User: What surface of the Bkd operon transcriptional regulator does this nanobody cover?

Target: MAQSPKLDDTDRRILRELRRDGRLSNARLAEQVGLSATPCWNRVRALEESGVIEGYAALLNQKALGLPDTVLIEVTLERHDDDMLYRFGKALAELPEVMEAYLLTGEYDYLIKVAVAGTQGYEEFLRHKLYKLPGLRHSRSTFVLRTLKRETSVEP

Starting nanobody: QVQLVESGGGLVQPGGSLRLSCAASGIIFSEYDVGWYRQAPGKQRELVARSIRGYPPDYADSVKGRFTISRDNDKSTVYLQMNSLKPEDTAVYYCNIMRFDAGSFTVDGSWGQGTQVTVSS

Computed backbone of the complex, before any changes:
Amino acid sequence: MAQSPKLDDTDRRILRELRRDGRLSNARLAEQVGLSATPCWNRVRALEESGVIEGYAALLNQKALGLPDTVLIEVTLERHDDDMLYRFGKALAELPEVMEAYLLTGEYDYLIKVAVAGTQGYEEFLRHKLYKLPGLRHSRSTFVLRTLKRETSVEP
Amino acid sequence: QVQLVESGGGLVQPGGSLRLSCAASGIIFSEYDVGWYRQAPGKQRELVARSIRGYPPDYADSVKGRFTISRDNDKSTVYLQMNSLKPEDTAVYYCNIMRFDAGSFTVDGSWGQGTQVTVSS
């Protein structure tokens, strides 16, 4: 039985520090939030066990990995029944090029964010991945010129 | 106004052959990539064969060597020759056309109504 966590000011300070640097040692985190080591550790573990902290991940440099371009693709299916939307969404989520995929309200069914290597990489993804998904009727792609802000977690 | 008219489906015995046709109108057919998909009862629609301009044809593993996609741009028609048919090939077959517009970075596709293929003794 899941219980909604109640966060005090100290918990929120912990979350703010970990949002900034998830690799902080417990000793450094405790110092920054005004706790001794054991109470800090207990609070972090409680936040992890409750699911307030969902996990930790490295932020990867797309350019260094040979995928410098980000493309946002709006997708519309030929049919909008719940089964088609579920199956198409599942297929999108399994594509490694897709960093984010969202089922939308409104005129488009999905927005996806993909990483590619130039316009050649985009065409390859389009023709060999997106085209092969069943039910595609329309897509519209927009290349990201510059990322102005990138936050993976909300402000606690 | 794109129209796709599929034909050539029907009932055939195992080991038999069928040729599906899909006639397109309202488009400059040579500018489109073309394909065939199928959907058996209770299953997802799946790619069978696709012809993308400038590339070799792409086939599902289950039909490779038995099915051949071809096109006749003068007749604005895509074909699927199906040989050595098996009961597993029973499905509604849909033709699909898609065009990528590099100027707008859009893909527009269209689907036919489907034609039934039944492989049964």
């Amino acid at each position: 039985m899941a219980q909604s966590p109640k966060l005090d000011d100290t918990d929120r300070r912990i979350l703010r520090e970990l949002r900034r640097d998830g690799r902080l040692s417990n000793a450094r985190l405790a110092e920054q939030v005004g706790l001794s080591a054991t109470p800090c550790w207990n609070r972090v573990r409680a936040l992890e066990e409750s699911g307030v902290i969902e996990g930790y991940a490295a932020l990867l440099n797309q350019k260094a990995l040979g995928l410098p371009d980000t493309v946002l693709i709006e997708v519309t299916l030929e049919r909008h029944d719940d089964d088609m939307l579920y199956r198409f969404g599942k297929a999108l989520a399994e594509l490694p090029e897709v960093m984010e995929a969202y089922l939308l309200t409104g005129e488009y069914d999905y927005l996806i964010k993909v990483a590619v290597a130039g316009t050649q990489g985009y065409e390859e993804f389009l023709r060999h991945k997106l085209y092969k998904l069943p039910g595609l009727r329309h897509s519209r792609s927009t290349f990201v010129l510059r990322t102005l802000k990138r936050e993976t977690s909300v402000e606690p | 106004q794109v129209q796709l008219v599929e034909s050539g489906g029907g009932l055939v015995q195992p080991g038999g052959s069928l040729r599906l046709s899909c006639a397109a109108s309202g488009i400059i057919f040579s500018e489109y990539d073309v394909g065939w998909y199928r959907q058996a009862p209770g299953k997802q629609r799946e790619l069978v064969a696709r012809s993308i301009r400038g590339y070799p044809p792409d086939y599902a593993d289950s039909v490779k060597g038995r099915f051949t996609i071809s096109r006749d741009n003068d007749k604005s028609t895509v074909y699927l020759q199906m040989n050595s048919l098996k009961p597993e090939d029973t499905a509604v077959y849909y033709c699909n056309i898609m065009r990528f517009d590099a100027g707008s970075f859009t893909v527009d596709g269209s689907w036919g109504q489907g034609t039934q293929v039944t492989v049964s003794s």

Reply: Mainly a helical stretch from Y122 to K132, the following loop, and a strand from R137 to F143. Numbering is sequential along each chain, with no antibody scheme. All structures and binding effects here are computed predictions, not measurements.

User: Does binding survive M98→Y in the binder's CDR3 intact?

Reply: No, predicted binding weakens sharply. Methionine rests against the target's Y131 and L136, while tyrosine yields no reliable pose. Its rigid, hydroxyl-tipped ring may fit poorly there.

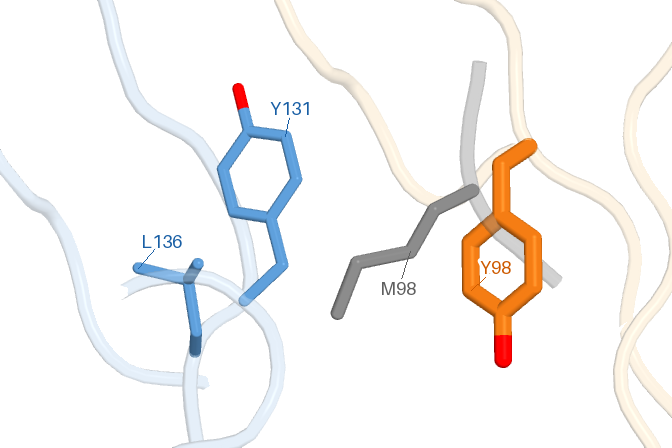
M98→Y near the target's Y131 and L136, with the old side chain gray, the new orange and target residues blue. Each close-up shows one of several predicted models, with close polar atoms joined by dashes; only those that persist from model to model count as bonds in the text.

User: Is binding enhanced by D108→N in CDR3?

Reply: No, it is essentially unaltered in the model. Aspartate hydrogen-bonds to the target's H138, whereas asparagine only grazes R137 and H138. That bond and the charge seem dispensable.

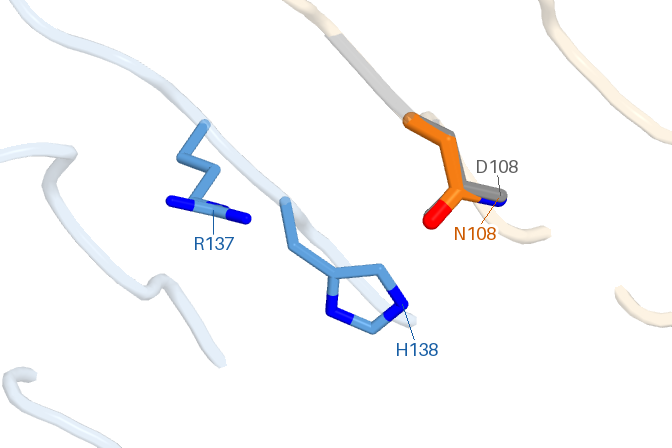
D108→N near the target's R137 and H138.

User: Is I52→V/V107→A/G109→A expected to increase affinity?

Reply: Yes, an increase is expected, making this the incumbent. In CDR2, V52 still touches the target's R127. In CDR3, A107 gives up the target's L126 but keeps Y131 and the backbone bonds to H138 and S139. A109 retains its backbone bond to R137 and adds packing against it. This variant cannot apportion credit among the mutations.

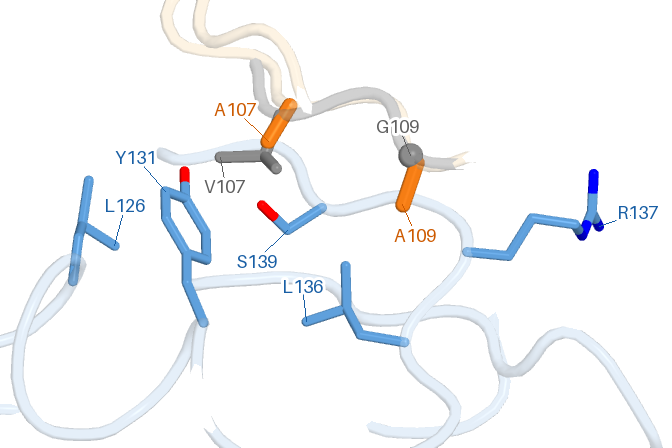
V107→A and G109→A among the target's L126, Y131, L136, R137 and S139.

User: Does A107→F hurt binding?

Reply: Yes, it is predicted to hurt badly. The ring adds contact with the target's L136, but the binder's Y37 loses its bond to the K132 backbone, and its M98 leaves Y131. The bulk probably displaces neighboring contacts.

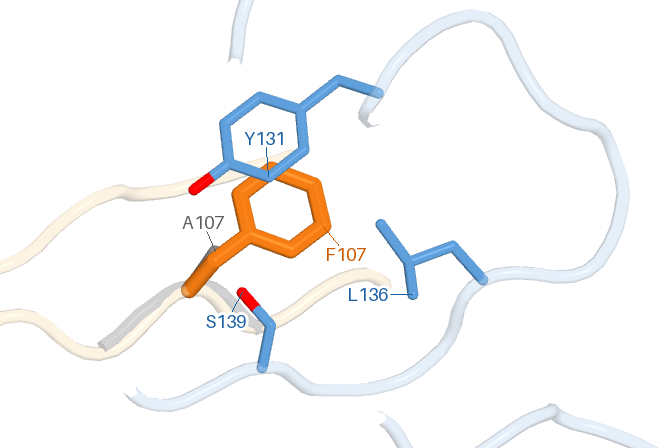
A107→F beside the target's Y131, L136 and S139.

User: How does A109→D stack up against the incumbent?

Reply: Far behind in predicted binding. Alanine lies against the target's R137, bonded backbone to backbone; aspartate gives no dependable pose. Despite the nearby arginine, a carboxylate may be costly to bury here.

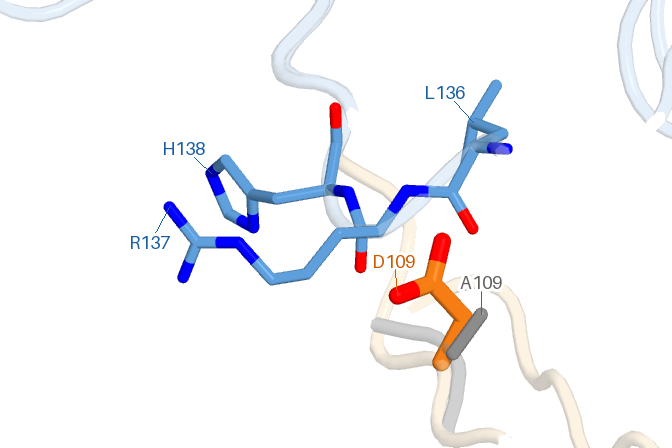
A109→D laid onto the incumbent's pose, near the target's L136, R137 and H138.

User: Does binding survive D58→E in CDR2?

Reply: Yes, the prediction leaves it intact. Either acid forms a salt bridge with the target's K132. Glutamate's added packing there brings no clear benefit, so aspartate stays.

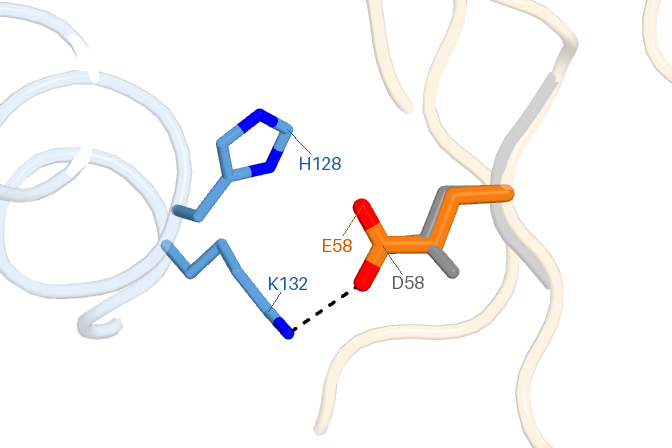
D58→E beside the target's H128 and K132.

User: Is binding enhanced by A102→R in CDR3?

Reply: Yes, modelled binding is enhanced, and R102 is carried forward. Neither residue touches the target consistently in this comparison, so contacts do not explain the gain.

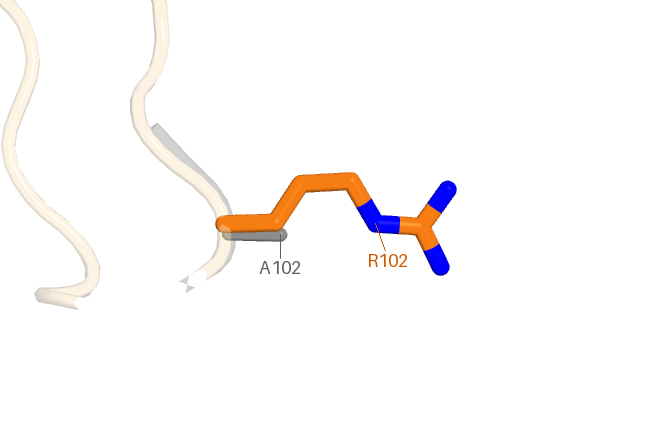
A102→R, with no target residue close enough to draw.

User: Should M98→W raise affinity?

Reply: No, little change is expected, and methionine stays. Tryptophan extends contact from the target's Y131 to L126 and R127, while the binder's F100 loses Y131, perhaps an even trade. Since this larger ring is tolerated, size alone cannot explain the tyrosine result.

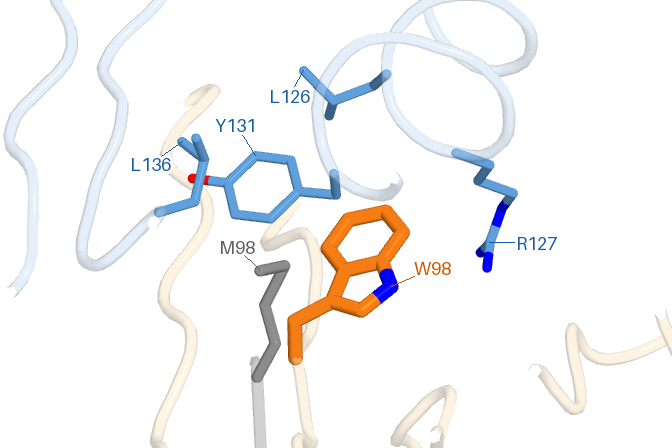
M98→W among the target's L126, R127, Y131 and L136.

User: Does V52→K hurt binding?

Reply: Yes, the computed loss is large. Valine sits against the target's R127; lysine instead hydrogen-bonds to H128. Losing that nonpolar contact and bringing positive charge near an arginine plausibly outweigh the new bond.

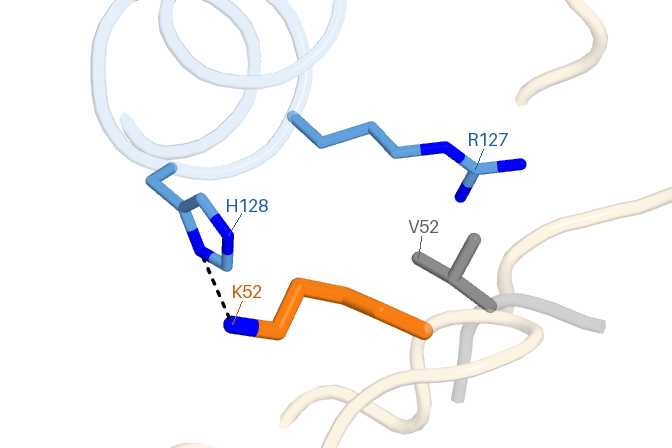
V52→K near the target's R127 and H128.

User: How does A107→V compare with the incumbent?

Reply: It falls behind in predicted binding. Valine keeps alanine's backbone bonds and contact with the target's Y131, but the binder's Y37 loses its K132 bond, as with phenylalanine, and both Y37 and R45 leave the target's P134. This isolated reversal supports alanine, whose small size probably lets the framework settle closer.

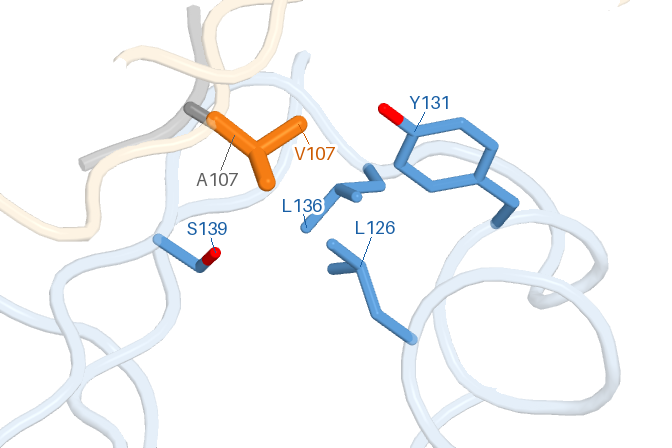
A107→V near the target's L126, Y131, L136 and S139.

User: Does binding come through V52→I/F100→Y/A109→G intact?

Reply: No, it weakens greatly in the prediction, with no trustworthy pose. In the incumbent, V52 meets the target's R127, F100 meets Y122, L126 and Y131, and A109 meets L136 and R137. The starting design accommodates I52 and G109, which casts suspicion on tyrosine's hydroxyl, but no variant isolates it.

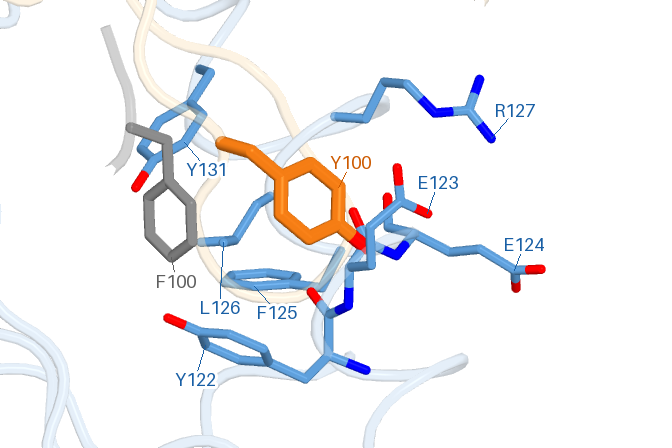
F100→Y laid onto the incumbent's pose, beside the target's Y122 through R127 and Y131.

User: Does F100→W/F105→L/T106→A, all in CDR3, enhance binding?

Reply: No, predicted binding is diminished. W100 adds contact with the target's E123, but L105 loses Y122, and A106 merely brushes H138 and R140, where threonine packs. Thinner coverage may be responsible, though the effects cannot be separated.

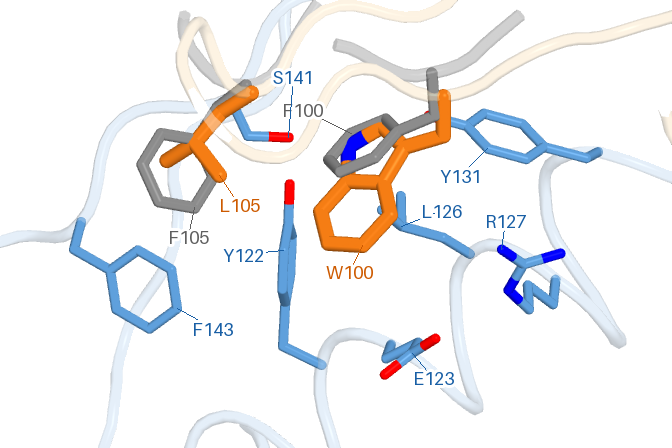
F100→W and F105→L near the target's Y122, L126, Y131, S141 and F143.

User: Is P57→T in CDR2 expected to increase affinity?

Reply: Yes, a gain is expected, and T57 joins the incumbent. Neither residue makes lasting target contact. Elsewhere, the binder's D33 and R50 gain polar contacts with the target's R127, as does its Q44 with R87. Removing proline may relax the loop, but the same contacts appear with M98→W without benefit, so the cause is uncertain.

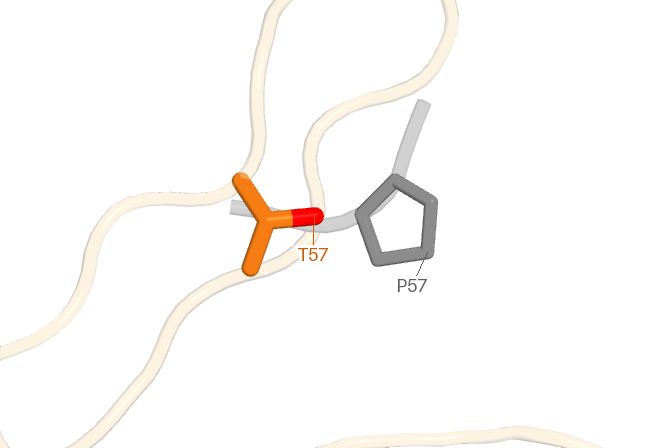
P57→T, with no target residue within drawing range.

User: Does F105→V harm binding?

Reply: Yes, severely, by prediction. Valine keeps the backbone bond to the target's S141 and still touches Y122, but loses F143. Phenylalanine's ring apparently spans both aromatic residues, which neither valine nor leucine manages.

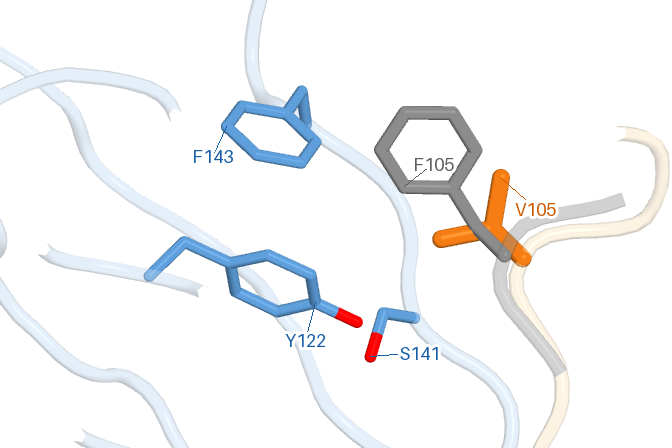
F105→V beside the target's Y122, S141 and F143.

User: Where does V34→A in CDR1 stand against the incumbent?

Reply: Behind it on computed binding. Neither residue steadily touches the target, yet the binder's R50, R53 and Y55 lose contacts with the target's K132, R127 and E124, respectively. Valine may support CDR2 from within the fold.

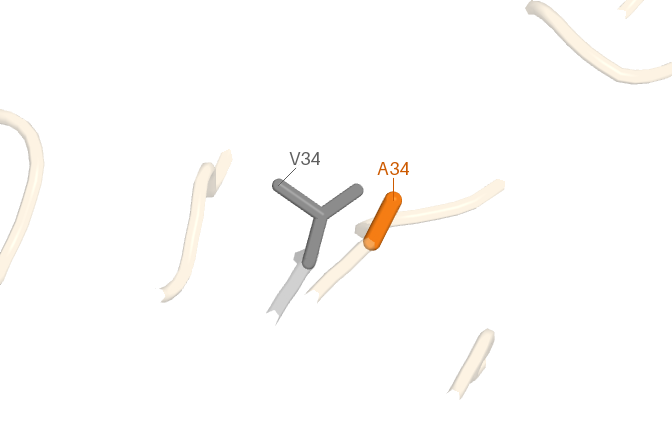
V34→A, with no target residue near enough to show.

User: Which design is best overall?

Reply: The one carrying I52→V/P57→T/A102→R/V107→A/G109→A, predicted to bind far better than the start, with a confidently modelled interface.

Final nanobody: QVQLVESGGGLVQPGGSLRLSCAASGIIFSEYDVGWYRQAPGKQRELVARSVRGYPTDYADSVKGRFTISRDNDKSTVYLQMNSLKPEDTAVYYCNIMRFDRGSFTADASWGQGTQVTVSS

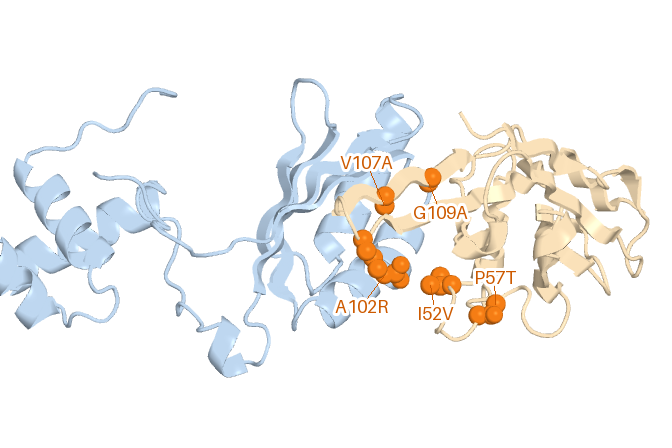
The final complex, with the target pale blue, the binder pale orange and side chains that differ from the start as orange spheres.

User: What does this target want from a binder?

Reply: The predictions favor a CDR3 that pairs backbone to backbone with the target's R137, S139 and S141, through binder positions 109, 107 and 105. Alanine suits 107 and 109, while phenylalanine at 105 spans the target's Y122 and F143. The binder's F100 and either methionine or tryptophan at 98 cover the helix around L126, with framework Y37 and W111 against the adjoining loop.

The models also favor valine at binder position 52 and acids at 33 and 58, facing the target's R127 and K132. Keep the binder's V34, T57 and R102, the last of which forms a salt bridge with the target's E123 in the final model. They disfavor tyrosine at 98, bulk at 107, aspartate at 109, lysine at 52, and smaller side chains at 105 or 34.